A nanobody against a SnoaL-like domain protein, mutant by mutant

The target is a SnoaL-like domain-containing protein from Thermomonosporaceae, and the binder is a nanobody. Residues are numbered sequentially along each chain.

Target sequence: MSDLYVPMPGAPALATEPPPTYEHPNVTLLKDGYTAFAKGDMDLIRGLLADDVVHRVPGRGPVCGEYRTPEEVLGFYVRLFELSGGTFHTEPYSVMANDEHGAALVQTYAERPGRILDGRAVDLFRIRDGKITEIRTLAEDQYADDAFWS
Starting binder sequence: QVQLVESGGGLVQAGGSLTLSCVASGRTSDLVGYGWFRQAPGKEREFVAAIGWLTGVTNYADSVKGRFTISRDDAKNTVYLQMNSLKPEETAVYYCAASRSPRPRLVPSVVDYWGQGTQVTVSS

Every structure and every verdict on binding below comes out of computed structure prediction; nothing here was measured at the bench.

V32N with P102T: binding is predicted to deteriorate versus the incumbent, which at this point is the starting binder. V32 sits in the binder's CDR1 loop and packs against the target's E91, Y93 and Q107; N32 touches the same three. P102, in CDR3, packs on H89, Q107, T108 and Y109, while T102 gains a hydrogen bond to H89 but loses T108 and Y109. One plausible reason is that polar asparagine gains less than valine from the same packing, though the pair cannot be separated. The incumbent stays.

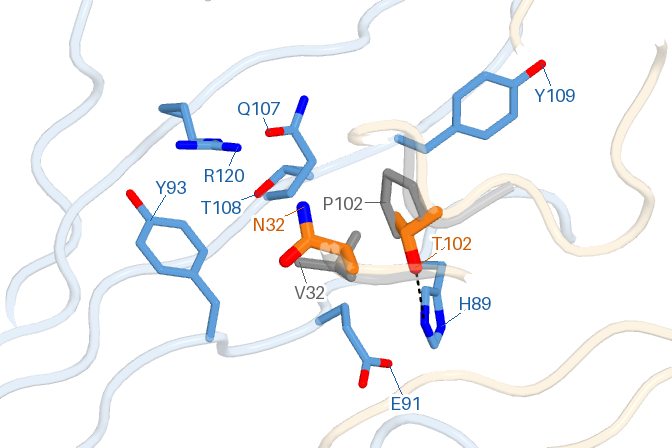
V32N and P102T in the binder, old side chains gray and new ones orange, with target residues including E91, Y93, Q107 and Y109 in blue. The close-ups each come from a single predicted structure, whose polar contacts are dashed; only those that persist from model to model count as bonds in the text.

The complex formed by the target and the binder bearing V32S and S101L is likely much looser than with the incumbent. S101 is a CDR3 residue that hydrogen-bonds to the target's D118. The model finds no reliable placement for this mutant, so its contacts cannot be read. Leucine's side chain cannot hydrogen-bond, and serine is smaller and more polar than valine; either change could hurt. The incumbent is kept.

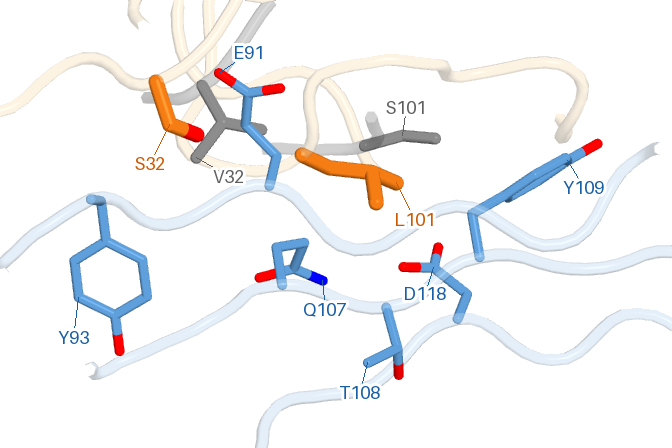
V32S and S101L in the binder, with target residues including E91, Y93, Q107 and D118.

Under L54V plus S101I, binding to the target is predicted to be far worse. L54 lies in CDR2, where its side chain packs on the target's K31 and P92 and its backbone hydrogen-bonds to E91. Again the predicted complex is too uncertain to give contacts. Valine is shorter than leucine and may cover K31 and P92 less well, while isoleucine, like leucine, cannot replace the serine's hydrogen bond. Which mutation matters more is unknown, and the incumbent remains.

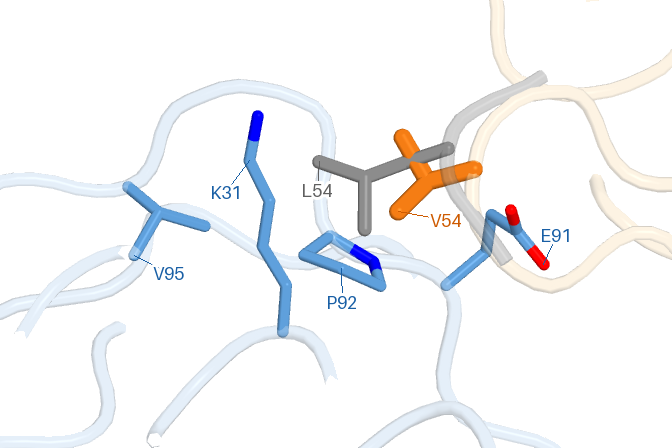
L54V in the binder's CDR2, with target residues including K31, E91 and P92.

Predicted affinity for the target after T55V and R100K: strongly reduced. T55, also in CDR2, packs on the target's Y34, T35, A38 and E91, and hydrogen-bonds to E91 through both backbone and side chain. R100, in CDR3, only grazes Q107. No trustworthy pose emerges for the mutant. Valine is close to threonine in size but has no hydroxyl, so losing the side-chain bond to E91 is a reasonable suspect; R100K keeps the positive charge, but its share is untested. The incumbent is unchanged.

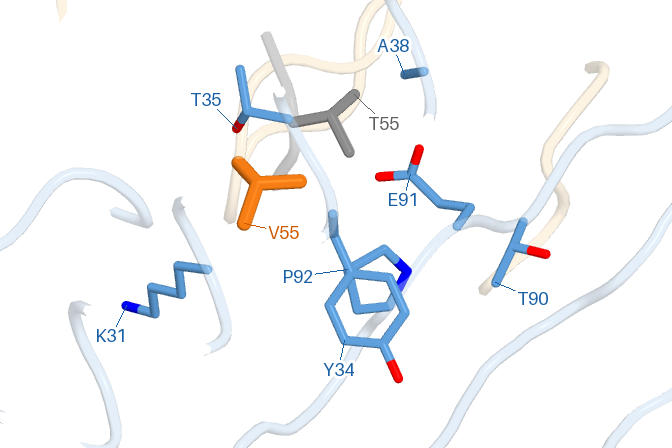
T55V in the binder's CDR2, with target residues including Y34, T35, A38 and E91.

Against the incumbent, G52L is predicted to leave the binder a better binder. G52, in CDR2, has no side chain and makes only slight contact with the target's E91. L52 packs on both H89 and E91. Elsewhere, the binder's D30 gains a salt bridge with the target's R120, while W53 loses its backbone hydrogen bond to E91. The likely gain is hydrophobic surface where there was none. This mutation stands alone, so the improvement belongs to it, and the G52L binder becomes the incumbent.

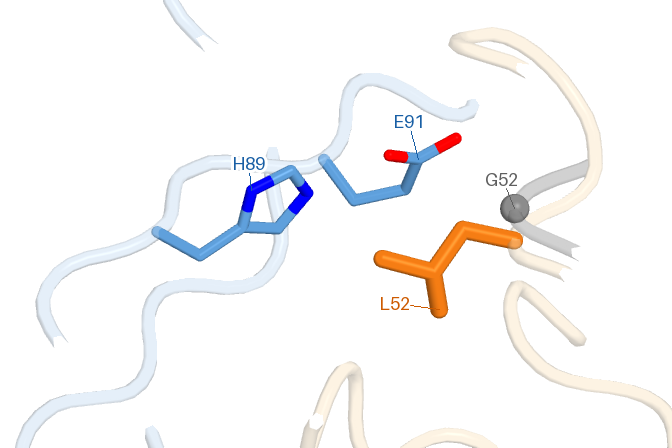
G52L in the binder's CDR2, with target residues H89 and E91.

R103W: binding is predicted to deteriorate sharply versus the incumbent. R103, in CDR3, packs on the target's Y109 and hydrogen-bonds to it. W103 settles on nothing in the target. New contacts appear elsewhere, with D30 packing on R120 and R105 both packing on E111 and forming a salt bridge with it, but they do not rescue the prediction. Tryptophan may simply be too bulky to sit where arginine did. The G52L binder stays the incumbent.

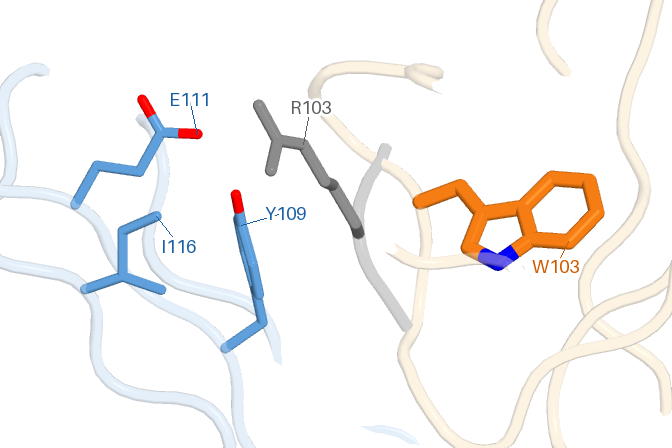
R103W in the binder's CDR3, with target residues Y109, E111 and I116.

The complex formed by the target and the binder bearing L54K and S101P is likely far looser than with the incumbent. The prediction does not commit to a binding pose, so only the lost partners can be discussed: K31, P92 and E91 for L54, D118 for S101. Lysine at 54 would put a positive charge near the target's own K31, and proline at 101 has no hydroxyl to offer D118. Both are sensible worries, and the pair does not separate them. The incumbent holds its place.

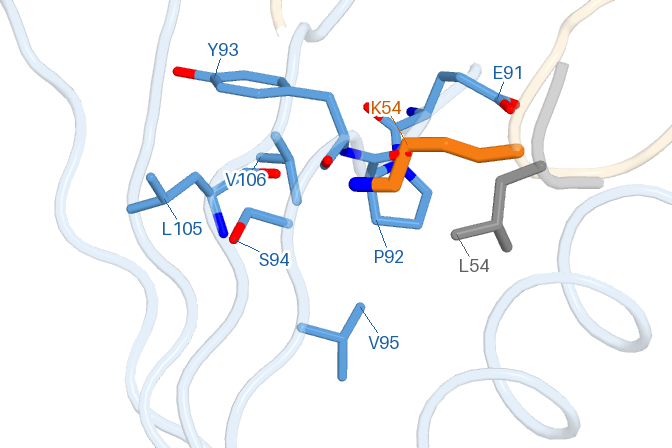
L54K in the binder, laid onto the earlier design's pose, with target residues including E91, P92 and V95.

Under V57L together with S101D, binding to the target is predicted to be much worse. V57, in CDR2, lies at the edge of the interface, lightly touching the target's A38 and H89, and L57 does the same. At 101 the change is starker: a hydrogen bond to D118 gives way to a negative charge close to D118, itself negative. That repulsion is the likelier cause, although V57L was not tried alone. The incumbent is retained.

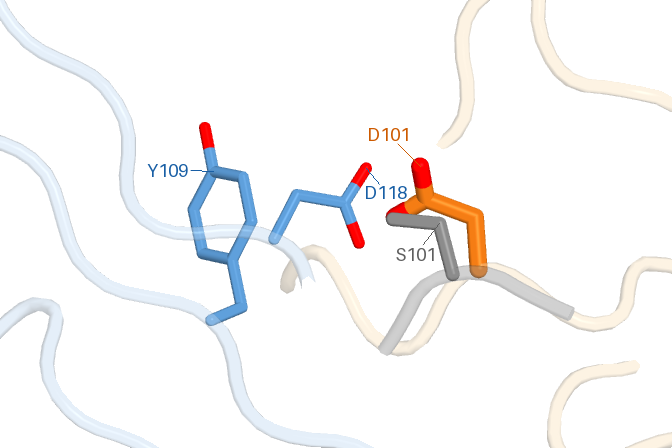
S101D in the binder's CDR3, with target residues Y109 and D118.

Predicted affinity for the target after S29A and V32I: reduced. Both residues are in CDR1, and neither changes its own contacts: position 29 still brushes Y93, and position 32 still packs on E91, Y93 and Q107. The losses are elsewhere. D30 gives up its salt bridge with R120, and S101 its hydrogen bond to D118. Losing these polar links could explain the result, but the contacts don't show why such small mutations would cause it. The incumbent stands.

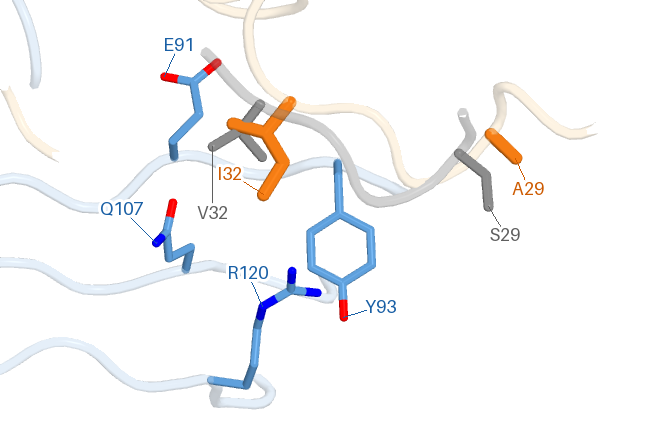
S29A and V32I in the binder's CDR1, with target residues E91, Y93, Q107 and R120.

Against the incumbent, L54F with P102A is predicted to leave the binder a better binder. F54 keeps everything L54 had: packing on K31 and P92, and the backbone hydrogen bond to E91. A102 is much smaller than proline and packs only on Q107, giving up H89 and Y109, and T55 no longer packs on Y34 or T35. With fewer contacts listed, the gain is not obvious from them; a broad aromatic ring against K31 and P92 is one possible source. Credit stays with the pair, which is carried forward on top of G52L.

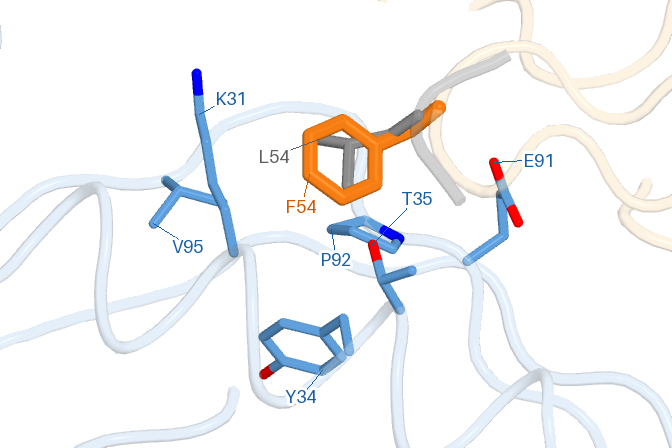
L54F in the binder's CDR2, with target residues including K31, E91 and P92.

F54Y: binding is predicted to hold steady versus the incumbent. Y54 packs on K31 and P92 and keeps the backbone hydrogen bond to E91, just as F54 does. The ring is preserved, and the added hydroxyl finds no new partner, which fits the lack of change. The incumbent keeps its phenylalanine.

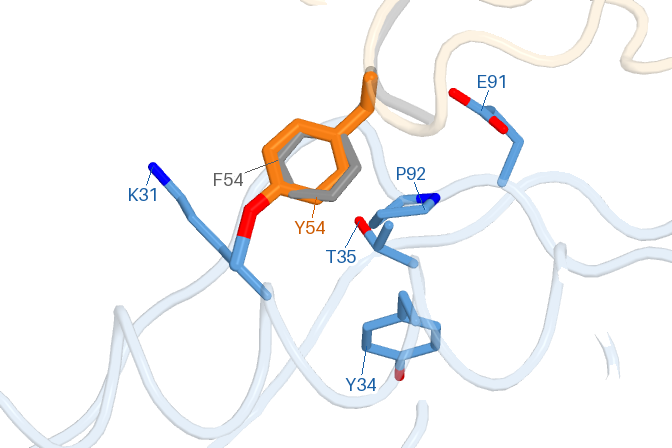
F54Y in the binder's CDR2, with target residues including K31, E91 and P92.

The complex formed by the target and the binder bearing L52F and S101W is likely looser than with the incumbent. F52 packs on H89 and E91, as L52 does. W101 packs on Q107 and D118 but loses the hydrogen bond to D118. Around them, F54 reaches V95 and R103 forms a salt bridge with D118, while R100 loses its backbone hydrogen bond to Q107. Swapping a small polar residue for a large ring at 101 may cost more than it brings, but L52F could contribute too. The incumbent is not replaced.

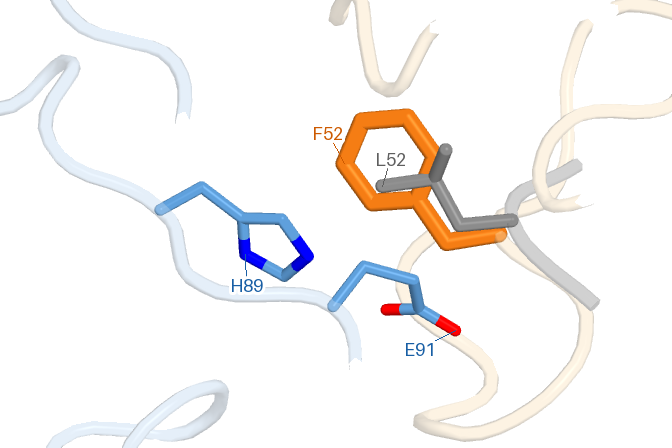
L52F in the binder's CDR2, with target residues H89 and E91.

Under G33N and R103N, binding to the target is predicted to be better. N33, in CDR1, makes no steady contact with the target, and neither did G33. N103 still packs on Y109 but drops the hydrogen bond R103 made there. Meanwhile S29 now packs on Y93, its side chain hydrogen-bonding to that residue's backbone, and A102 loses Q107. The new S29 contacts may account for the gain, though neither mutation can be singled out. Both are carried forward, and this binder is the new incumbent.

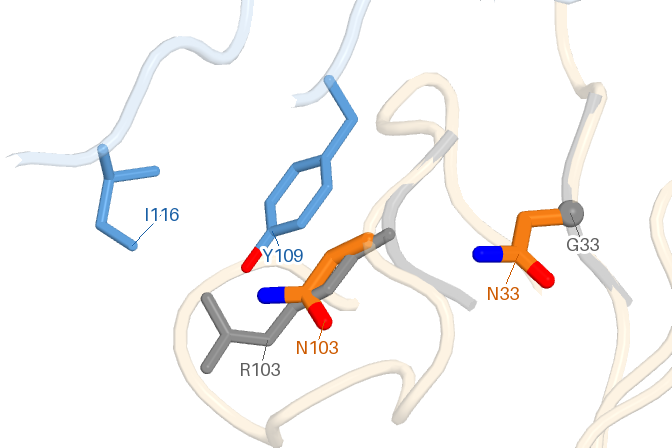
G33N and R103N in the binder, with target residues Y109 and I116.

Predicted affinity for the target after S101T: reduced. T101 keeps the hydrogen bond to D118, so that bond alone does not secure the result. What disappears is the S29 contact with Y93, both the packing and the hydrogen bond. Threonine is slightly bulkier than serine, and the extra size may disturb the fit. Here the mutation is isolated, so the loss is its own. The incumbent keeps S101.

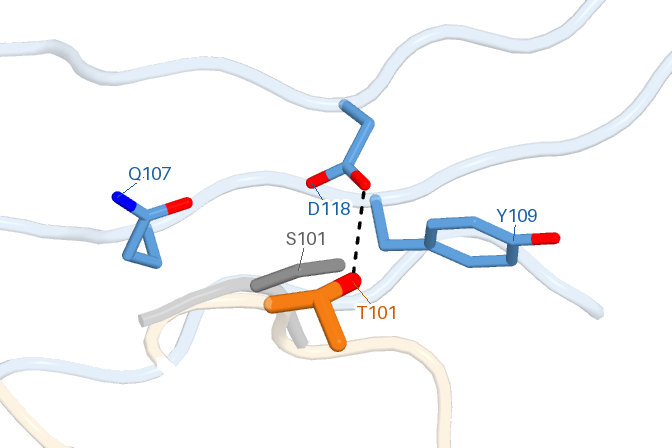
S101T in the binder's CDR3, with target residues Q107, Y109 and D118.

Against the incumbent, L52H is predicted to leave the binder a far poorer binder. L52 packs on H89 and E91; with histidine there, the model no longer settles on a clear arrangement. Histidine is more polar than leucine, so it probably gives up much of the hydrophobic benefit at this spot. As a single mutation, it takes the full blame. The incumbent keeps L52.

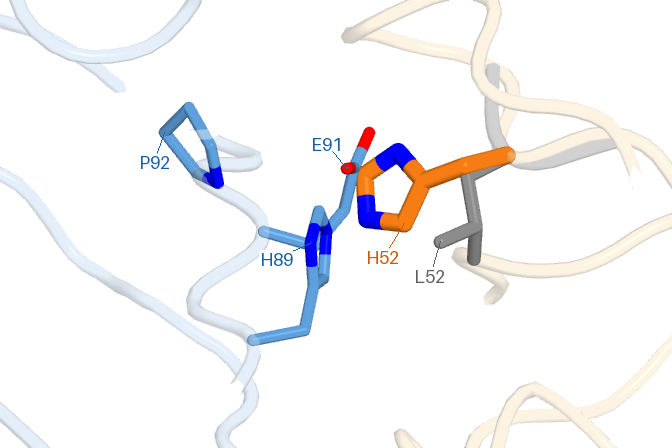
L52H in the binder, laid onto the earlier design's pose, with target residues H89, E91 and P92.

R100I: binding is predicted to deteriorate versus the incumbent. R100 hydrogen-bonds to Q107 through its backbone, and I100 does so too, since that bond does not depend on the side chain. The visible loss is again S29's packing and hydrogen bond at Y93. Exchanging a charged side chain for a greasy one evidently matters in the model, but the contacts do not say how. R100 stays in the incumbent.

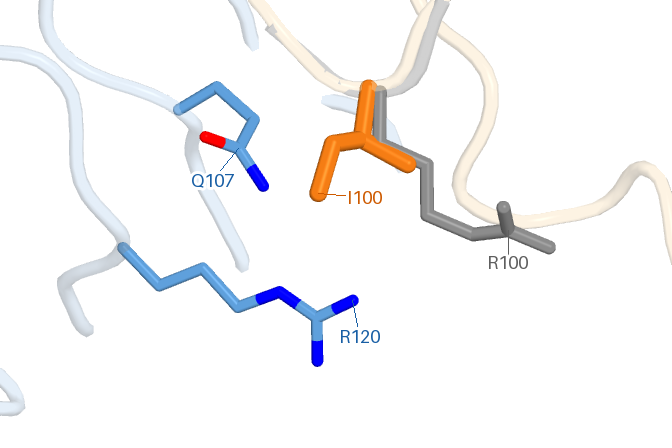
R100I in the binder's CDR3, with target residues Q107 and R120.

The complex formed by the target and the binder bearing L52N and S101P is likely far looser than with the incumbent. No dependable pose comes back. Asparagine replaces a hydrophobic side chain with a polar one beside H89 and E91, and proline removes the serine hydroxyl near D118. Either could do harm, and the pair leaves their shares open. The incumbent is unchanged.

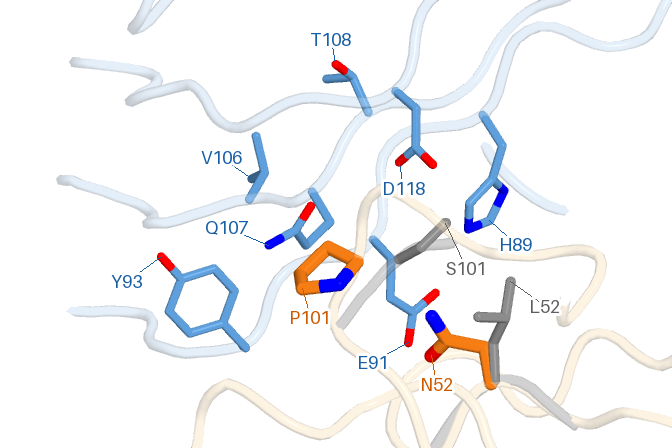
L52N and S101P in the binder, laid onto the earlier design's pose, with target residues including H89, E91, Q107 and D118.

The overall best is therefore the binder carrying G52L, L54F, P102A, G33N and R103N, predicted to bind far better than the starting binder.

Best binder sequence: QVQLVESGGGLVQAGGSLTLSCVASGRTSDLVNYGWFRQAPGKEREFVAAILWFTGVTNYADSVKGRFTISRDDAKNTVYLQMNSLKPEETAVYYCAASRSANPRLVPSVVDYWGQGTQVTVSS

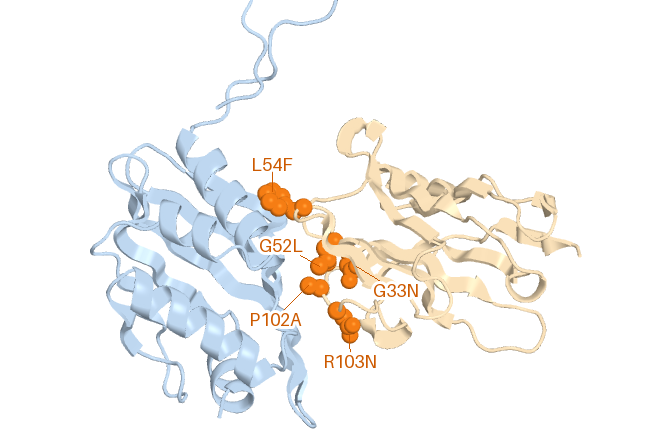
The whole complex, target pale blue and binder pale orange, with the side chains that differ from the starting binder shown as orange spheres.

What does this target want from a binder? The predictions favor a CDR2 that lies against the target's E91 with hydrophobic side chains on either side of T55's hydrogen bonds. At 52 they favor leucine, which beats glycine on its own; histidine alone is far worse, and asparagine and phenylalanine both appear in losing pairs. At 54 they favor an aromatic ring over K31 and P92, with phenylalanine and tyrosine about equal, though phenylalanine arrived alongside P102A. Valine and lysine at 54 lost, each paired with a change at 101. T55 is best left alone, since its one replacement, valine, failed in company with R100K.

In CDR3, the predictions favor a small serine at 101, facing D118. Leucine, isoleucine, proline, aspartate, tryptophan and threonine all lost there, although only threonine was tested alone; a negative charge looks especially unwise. At 103, something modest that can rest on Y109 seems to suit: asparagine came in with a winning pair, while tryptophan alone was far worse. Arginine at 100 is worth keeping, as isoleucine alone did worse. At 102, alanine was part of a winning pair and threonine of a losing one, so the preference there is tentative.

In CDR1, V32 packs on E91, Y93 and Q107, and asparagine, serine and isoleucine each appeared only in losing pairs, so valine is the safer choice. S29 is worth protecting for its contact with Y93, which vanished in two of the weaker mutants. Above all, the predictions advise against polar side chains at 52, bulk at 103, and any casual change at 101.